The target is a phage protein from Bacillales.

Target sequence: MLTKFTEFDVAFAKQALRIEQDWTEDDIELAFFIEAARDFIRTHSQRTDAELDERPMASALVVKMVSDLYYGRSATGKVGFDVIFDNYLKLLRTFNI

Starting binder, a 94-residue minibinder: SLNALMHAFIQIMRILMQNDVSEEAFDKAFKITMRILKKYVAAGGTEDLEDVAEEIMEEFEELLEEFYGDDEEFAENIMDQIEEAVEEFLEANN

Folding the sequences together gives this model.
């Protein structure tokens, strides 16, 4: 089971992305990507944190967004960010987040 | 706090995207963001928040001068929006 939307942290991101826990060099980037993903989901879902905590697909979307941001870093220019976020809007609707 | 600082930077990056700044300017903004965040964490999250806010303003003013120094109205408009986000950061810690 995925961690709740509001409880998602760097340790769980590392587990999901198969990053060793003692590899701390990317911790700040991961934390930033987690907060960016949460901000996006809050803004576009118009749901409360309590409602999002009850929706496992919200946490699944956080994992997907962090993974895409983290592994696409060398390819994530401004244009890449715009394209990625458009795809996530579609996923919000598809999964009734 | 770190969460408030991250939120401020998320808003700044959003401002830059909304104003259609170049990919090169956006990439440098992200590097500035990570440098300041890493410095804040390394200090134990105990830096004077007004000093952090001043550093943010100085760094982004320099960035906008570097990339948009020949379009003062555009750069100033973006800087005004960034200042607003920084003021919200400072208020979030009251």
């Amino acid at each position: 089971m995925l961690t709740k939307f509001t409880e998602f942290d760097v340790a769980f991101a590392k587990q999901a992305l198969r990053i060793e826990q003692d590899w701390t060099e990317d911790d700040i980037e991961l934390a930033f990507f987690i907060e960016a993903a949460r901000d996006f989901i809050r803004t576009h879902s118009q749901r409360t944190d309590a409602e999002l905590d009850e929706r496992p697909m919200a946490s699944a979307l956080v994992v997907k967004m962090v993974s895409d941001l983290y592994y696409g870093r060398s390819a994530t220019g401004k244009v890449g960010f715009d394209v990625i976020f458009d795809n996530y809007l579609k996923l919000l609707r598809t999964f009734n987040i | 706090s770190l969460n408030a600082l991250m939120h401020a930077f998320i808003q700044i990056m959003r401002i830059l995207m909304q104003n259609d700044v170049s990919e090169e300017a956006f990439d440098k903004a992200f590097k500035i963001t990570m440098r300041i965040l890493k410095k804040y964490v390394a200090a134990g999250g105990t830096e004077d928040l007004e000093d952090v806010a001043e550093e943010i303003m100085e760094e982004f003013e320099e960035l906008l001068e570097e990339f948009y120094g020949d379009d003062e109205e555009f750069a100033e408009n973006i800087m005004d929006q960034i200042e607003e986000a920084v003021e919200e950061f400072l208020e979030a810690n009251n």

All structures and binding effects described here were predicted by computation, and none was measured.

The first variant, E23L+T33M, ranked lower than the starting design, which remained the reference. In the binder's second helix, E23 had rested against target G77, whereas leucine leaned on K78. T33 had touched target F32, but methionine found no lasting partner, and binder M13 met that ring instead. Added hydrophobicity did not pay here.

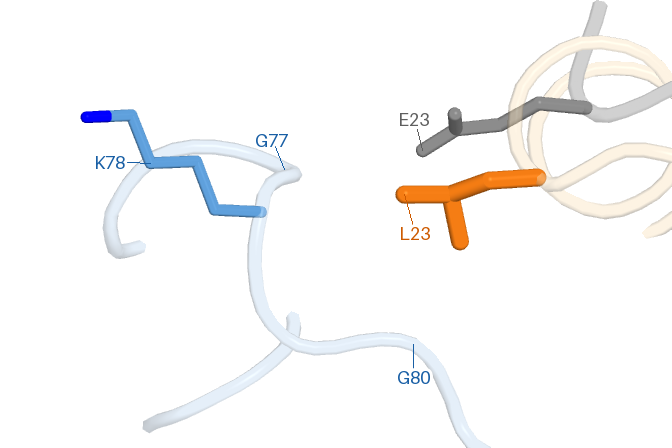
E23L near target G77, K78 and G80, with the old side chain in gray, the new one in orange and the target's residues in blue. In every panel, a dashed line is a polar contact in that particular model; the text follows the consensus of the predictions, so the two can differ.

With T33N+L37A, predicted affinity fell sharply. Both second-helix residues had lain against target F32, and L37 had also reached I28. Asparagine made no stable contact and alanine only grazed I28, so the pair probably left a hydrophobic patch poorly covered.

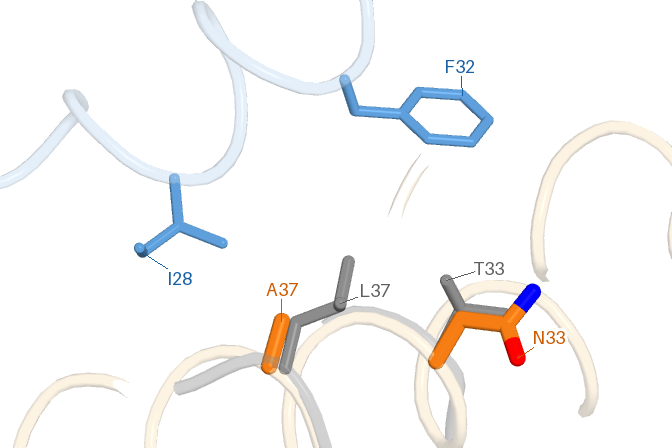
L37A and T33N beside target I28 and F32.

I10F+M13F+R14N+L37M scored far below the reference. The model could not place this variant reliably, so its contacts are unknown. In the first helix, I10 had sat among target F32, E35, A36 and D39, while R14 had formed a salt bridge with D39. Crowding by the new rings is plausible but unproven.

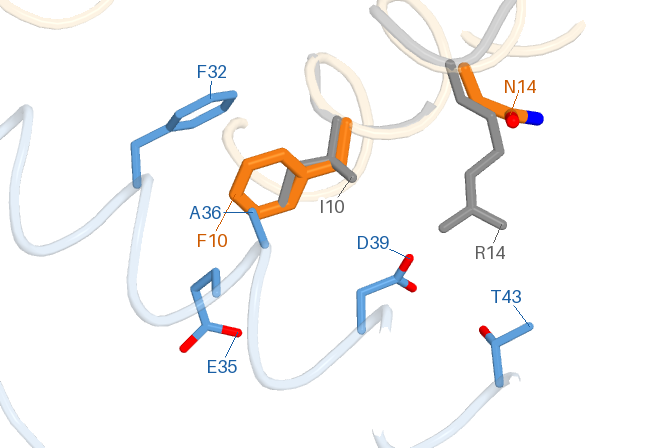
I10F and R14N, laid onto the earlier design's pose, near target F32, E35, A36, D39 and T43.

N3H+D20E+K38V+V41A was expected to reduce affinity. Histidine made fuller contact with target E35, and V38 and A41 still touched target I28, though binder L37 no longer did. Two salt bridges disappeared, from binder D20 to target K78 and from binder K38 to target E29, which may have outweighed the gain.

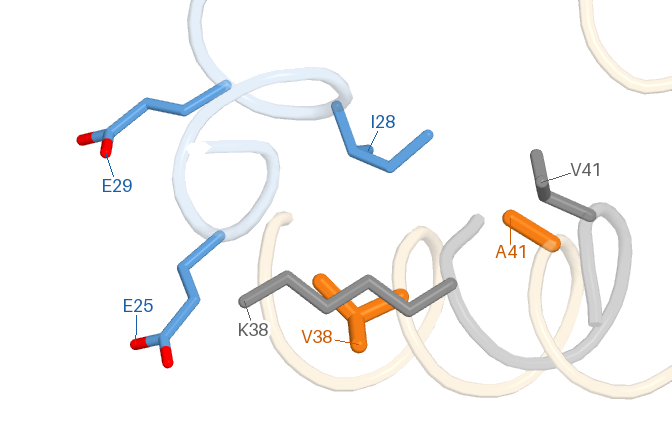
K38V and V41A with target E25, I28 and E29.

I10V+E23S ranked level with the reference. Valine, one carbon smaller than isoleucine, kept the same target neighbors, while serine traded contact with target G77 for a light touch on K78 and V79. Binder H7 gained a hydrogen bond to target E35, and binder M13 settled against F32, without net benefit.

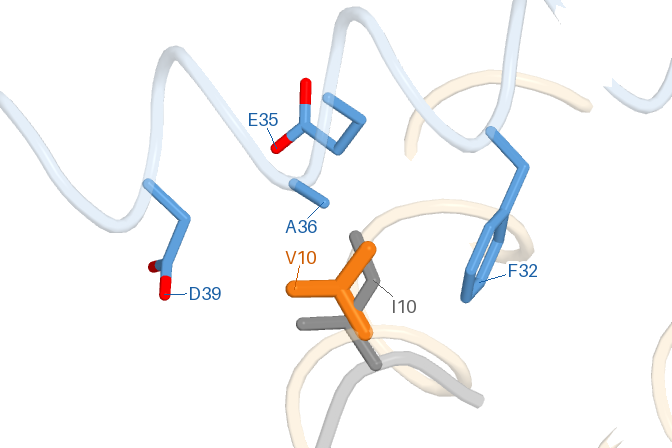
I10V among target F32, E35, A36 and D39.

Predicted affinity also held steady with I10V+E72K. Position 72, in the binder's fourth helix, had no lasting target contact with either charge. Valine again preserved its predecessor's contacts, and at target E35 a hydrogen bond from binder H7 appeared as contact from M6 vanished. Position 10 seemed to tolerate slight trimming.

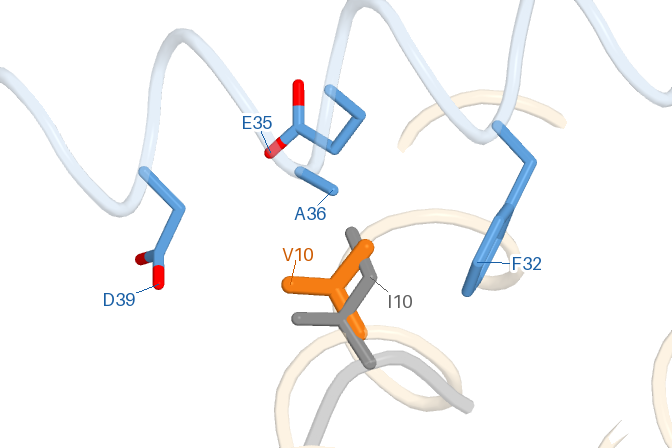
I10V facing target F32, E35, A36 and D39.

D20W+F30Y scored about the same as the reference. Tryptophan in the binder's loop gave up the salt bridge to target K78 and found no substitute. Tyrosine, in the second helix, kept the ring contacts with target F32 and F33 and added a hydrogen bond to E29. Loss and gain may have cancelled, or both may have mattered little.

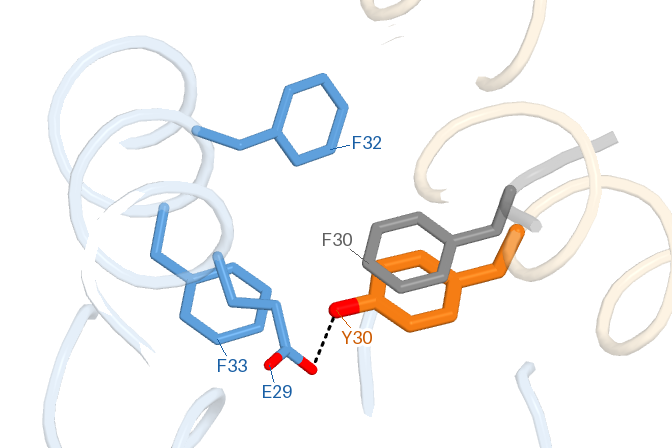
F30Y beside target E29, F32 and F33.

F9M+E23S+D27A was less likely to bind, by the model. Methionine only brushed target F32, where F9 had made solid contact, and S23 and A27 barely reached the target loop around G77. Binder F30 gained target F81, but binder M6, M17 and L37 each lost a partner, suggesting a looser fit overall.

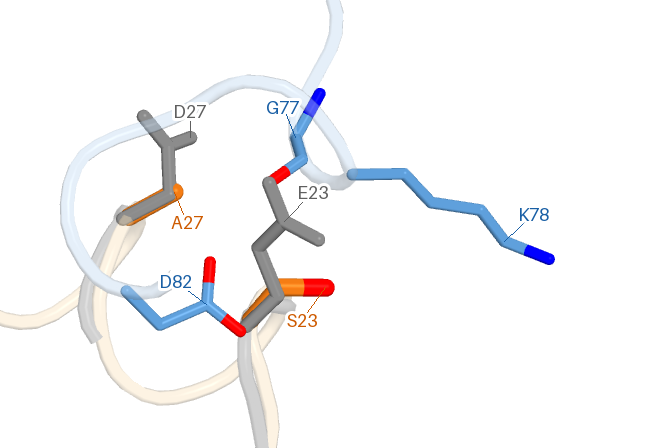
E23S and D27A near target G77, K78 and D82, with the old binder laid onto the new pose.

D20E+F30V ranked lower than the reference. Glutamate kept the charge but not the salt bridge to target K78, valine fell short of target F32 and F33, and binder M17 lost target D82. Since that bridge had been lost without net cost in D20W+F30Y, the missing ring was the likelier cause.

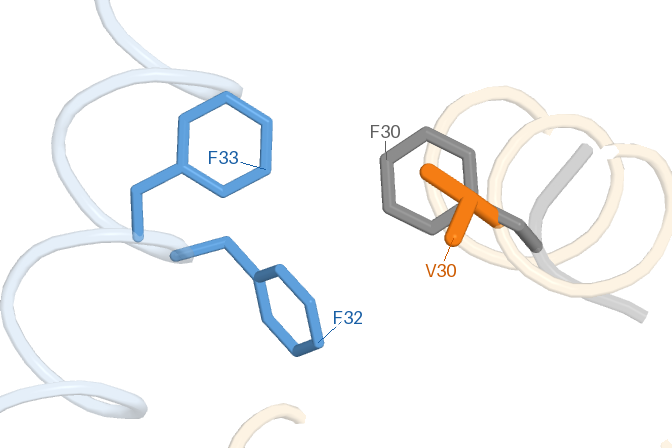
F30V opposite target F32 and F33.

Predicted affinity dropped steeply with M6W+Q11E+R14N, and no trustworthy pose emerged. M6 had fitted against target A31, F32 and E35, perhaps too snug a site for tryptophan. The other replacements added a negative charge and removed a positive one near target D39, which could have caused repulsion.

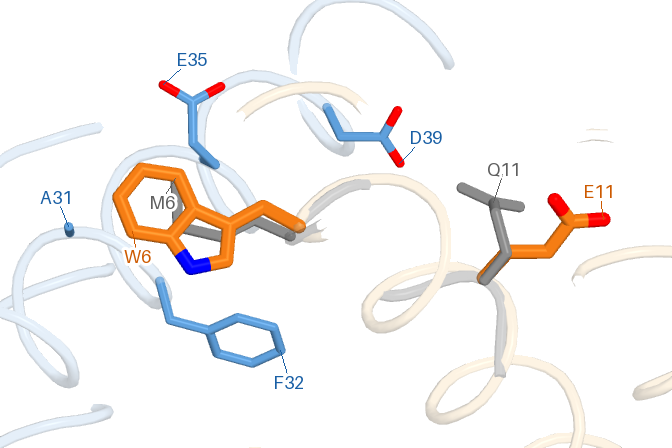
M6W and Q11E with target A31, F32, E35 and D39.

V21A+E23Q+F30M+L37A scored below the reference. A21 gained a backbone hydrogen bond to target K78, and Q23 lay against the same lysine. However, M30 held target F32 without F33, and A37 lost F32 and hardly reached I28. Thinner hydrophobic coverage again seemed costly.

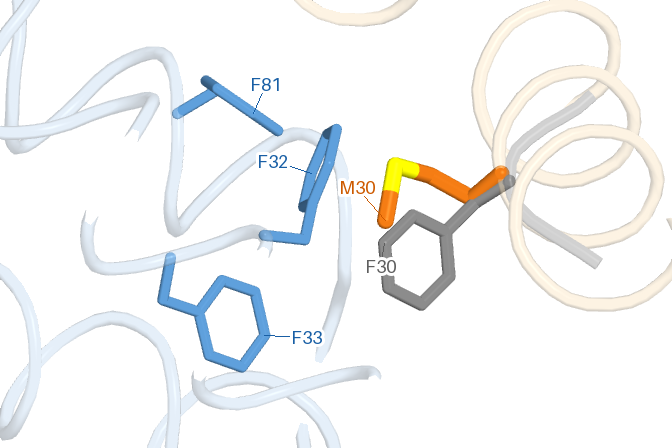
F30M near target F32, F33 and F81.

R14Q+M17P left predicted affinity essentially unchanged. Glutamine lost the salt bridge to target D39, and proline kept only D82 of methionine's target partners F81, D82 and F85. Binder L37 also slipped off target I28. The contacts do not explain why these losses, with a helix-breaking proline, were tolerated.

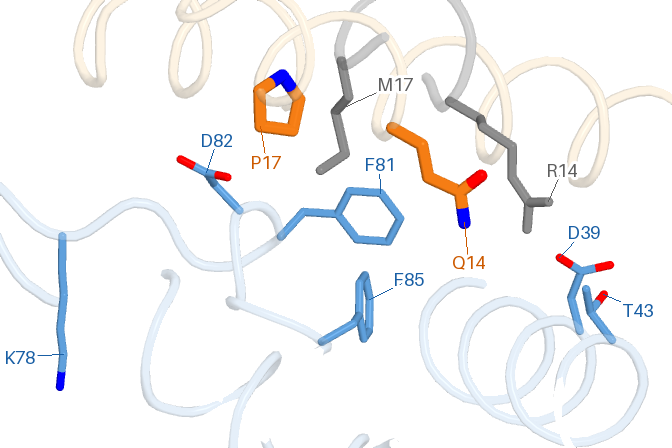
M17P and R14Q with target D39, T43, K78, F81, D82 and F85.

I10V+F26Q ranked higher and became the new reference. Valine kept its usual neighbors. F26 had lain against target K78 and F81, whereas glutamine only skimmed D82, and binder F30 now reached F81. Because variants carrying I10V had been neutral, F26Q was the likelier contributor, perhaps by making room for F30, though it was not tested alone.

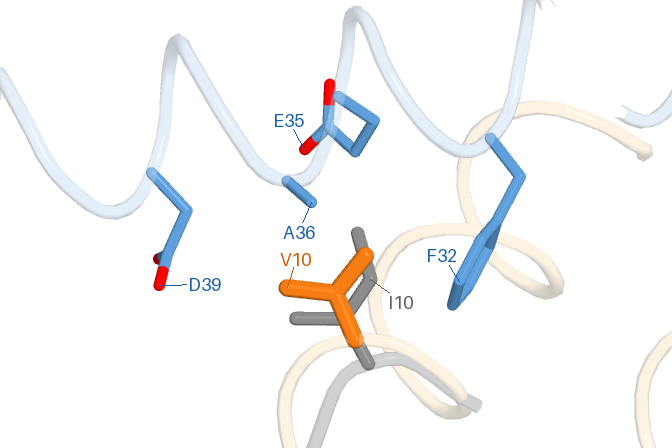
I10V against target F32, E35, A36 and D39.

F9Y+M13L+F30Y+V41I scored far below this new reference. Y9 grazed target F32 as its predecessor had, L13 added F32 to its contact with F81, and I41 stayed on I28. Y30 hydrogen-bonded to target E29 and exchanged R73 for V79. These contacts offer no clear reason for so large a drop.

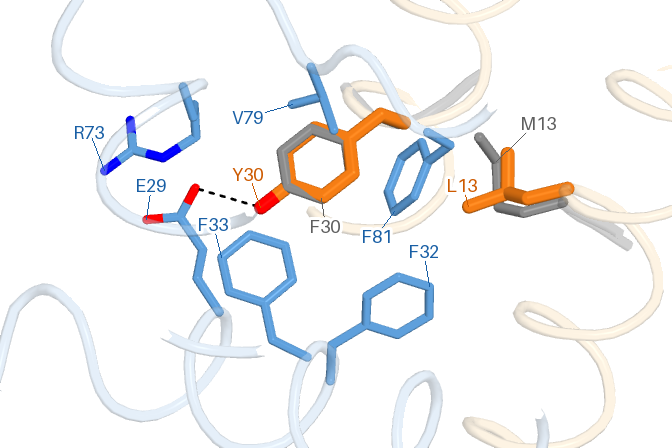
F30Y and M13L among target E29, F32, F33, R73, V79 and F81.

F9L+V10A+Q26E+F30N was expected to reduce affinity greatly. L9 stayed marginal and E26 touched target F81, but alanine retained only E35 of valine's target partners. Asparagine kept only target R73, abandoning E29, F32, F33 and F81. Shrinking both central hydrophobic side chains probably cost more than new contacts elsewhere could repay.

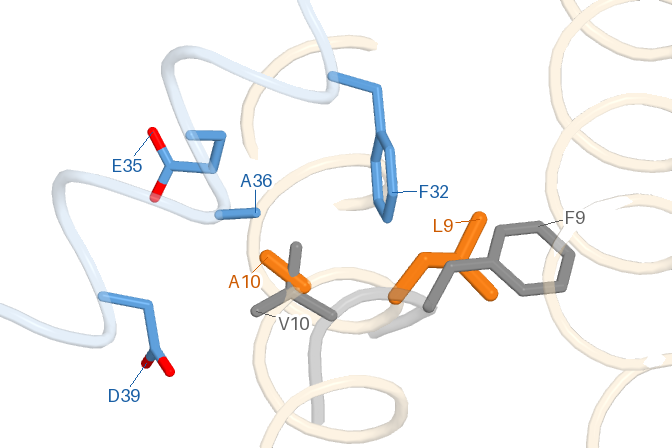
V10A and F9L near target F32, E35, A36 and D39.

By the model, F9V+V10L+Q11H+M17E was much less likely to bind. V9 remained peripheral, L10 lost target E35, and histidine dropped the hydrogen bond that Q11 made to target D39 in the reference. E17 left target F81 and F85 and touched only D82. Losing those rings had been tolerated with proline, so like charges meeting may have added to the damage.

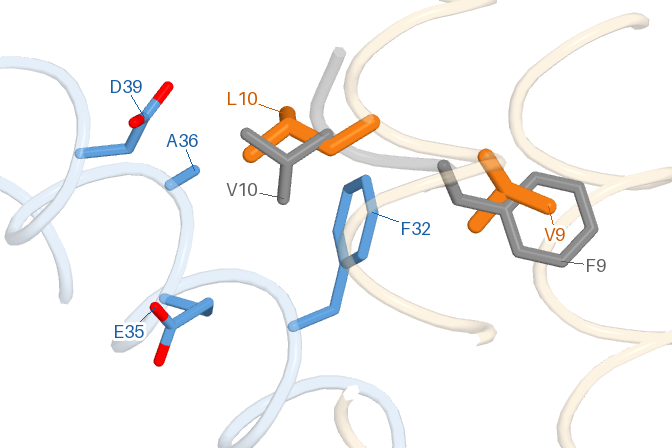
V10L and F9V beside target F32, E35, A36 and D39.

E23K+V41F ranked far lower than the reference. Lysine formed a salt bridge with target D82, where glutamate had only brushed K78, and phenylalanine kept valine's contact with target I28. The ring may have been too bulky there, but the contacts themselves do not account for the result.

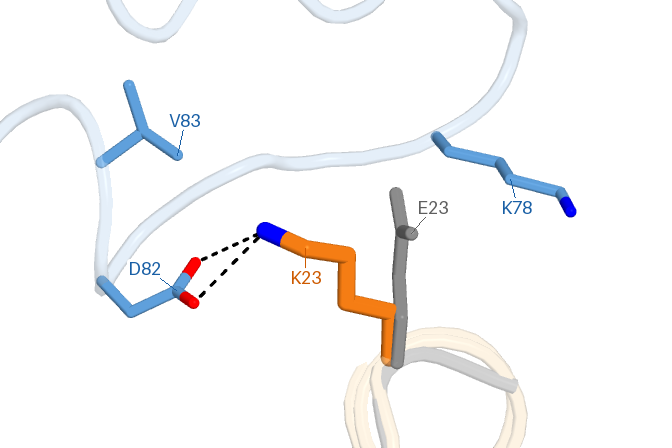
E23K with target K78, D82 and V83.

With M6I+F9M+F30Y+E59D, predicted affinity rose, and the variant became the reference. Isoleucine reached target A31, F32 and E35, where M6 had by then touched only A31. Y30 kept target F32, F33 and F81, trading E29 and R73 for V79, and binder Q26 gained a hydrogen bond to target D82. M9 hardly met the target, and D59, in the third helix, had no lasting contact. Better coverage of F32 may have helped, but no replacement was isolated.

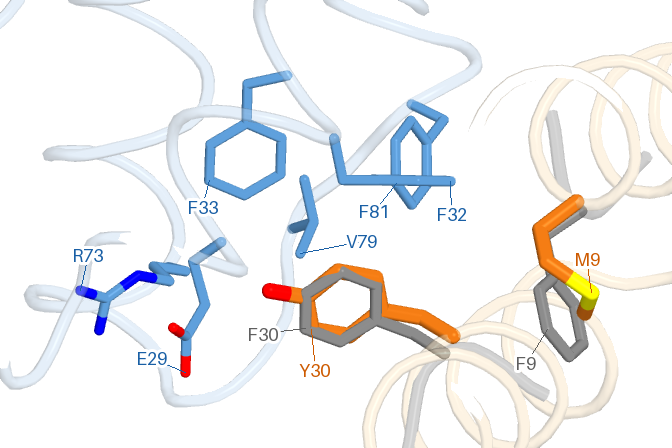
F30Y and F9M with target E29, F32, F33, R73, V79 and F81.

E23S+D27A+V41A scored above that reference and was carried forward. Serine hydrogen-bonded to the backbone of target G80, which glutamate had barely reached. A27 added target V79 to its contact with K78, and A41 stayed on I28. Binder Q26 also gained contact with G80 and a hydrogen bond to the F81 backbone. Smaller side chains plausibly let the helix nestle against the target loop. All three replacements had appeared in lower-ranking variants, so their value seemed to depend on context.

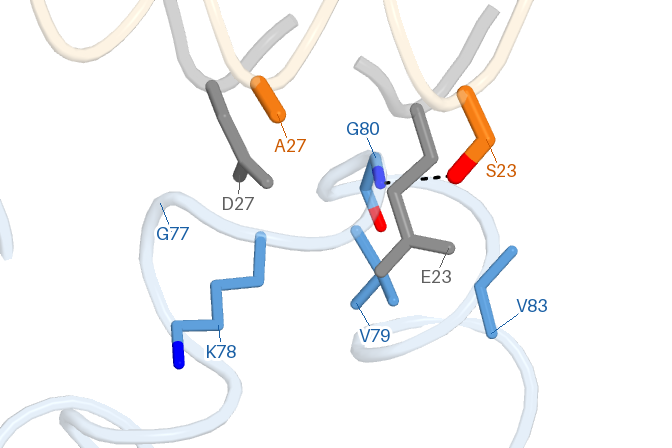
D27A and E23S near target G77, K78, V79, G80 and V83.

That variant was the best overall, ranking far higher than the start, with a confidently predicted interface. It carried M6I+F9M+I10V+E23S+F26Q+D27A+F30Y+V41A+E59D.

Final sequence: SLNALIHAMVQIMRILMQNDVSSEAQAKAYKITMRILKKYAAAGGTEDLEDVAEEIMEDFEELLEEFYGDDEEFAENIMDQIEEAVEEFLEANN

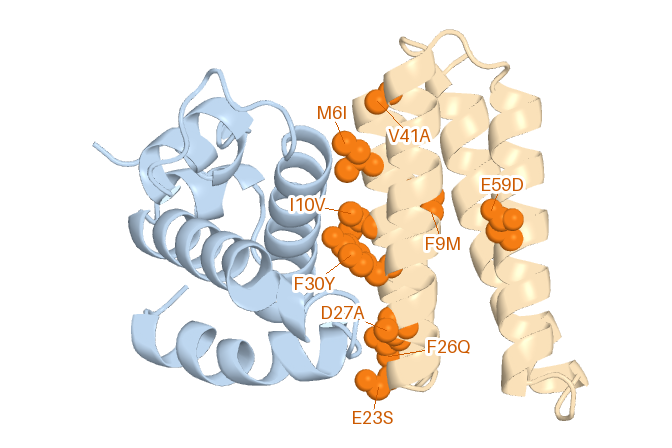
The whole final complex, with the target in pale blue, the binder in pale orange and side chains that differ from the start as orange spheres.

For this target, the predictions favored hydrophobic cover around its F32, supplied by binder I6, V10, M13, Y30, T33, M34 and L37. Position 30 did best with an aromatic ring spanning target F32, F33 and F81, position 10 with valine or isoleucine, and position 37 with leucine. Along target residues 78 to 82, they favored small or polar side chains: serine at binder position 23, glutamine at 26 and alanine at 27, the first two offering hydrogen bonds to the target backbone.

Around this core, the best design paired binder H7 with target E35, R14 with D39 and K38 with E29, although the R14 bridge appeared dispensable and a new salt bridge did not guarantee a gain. The predictions argued against a nonaromatic residue at binder position 30, alanine at 10 or 37, large rings at 6, 10 or 41, and acidic residues at 11 or 17, near target D39 and D82. Every variant combined several replacements, so each of these preferences remains an inference.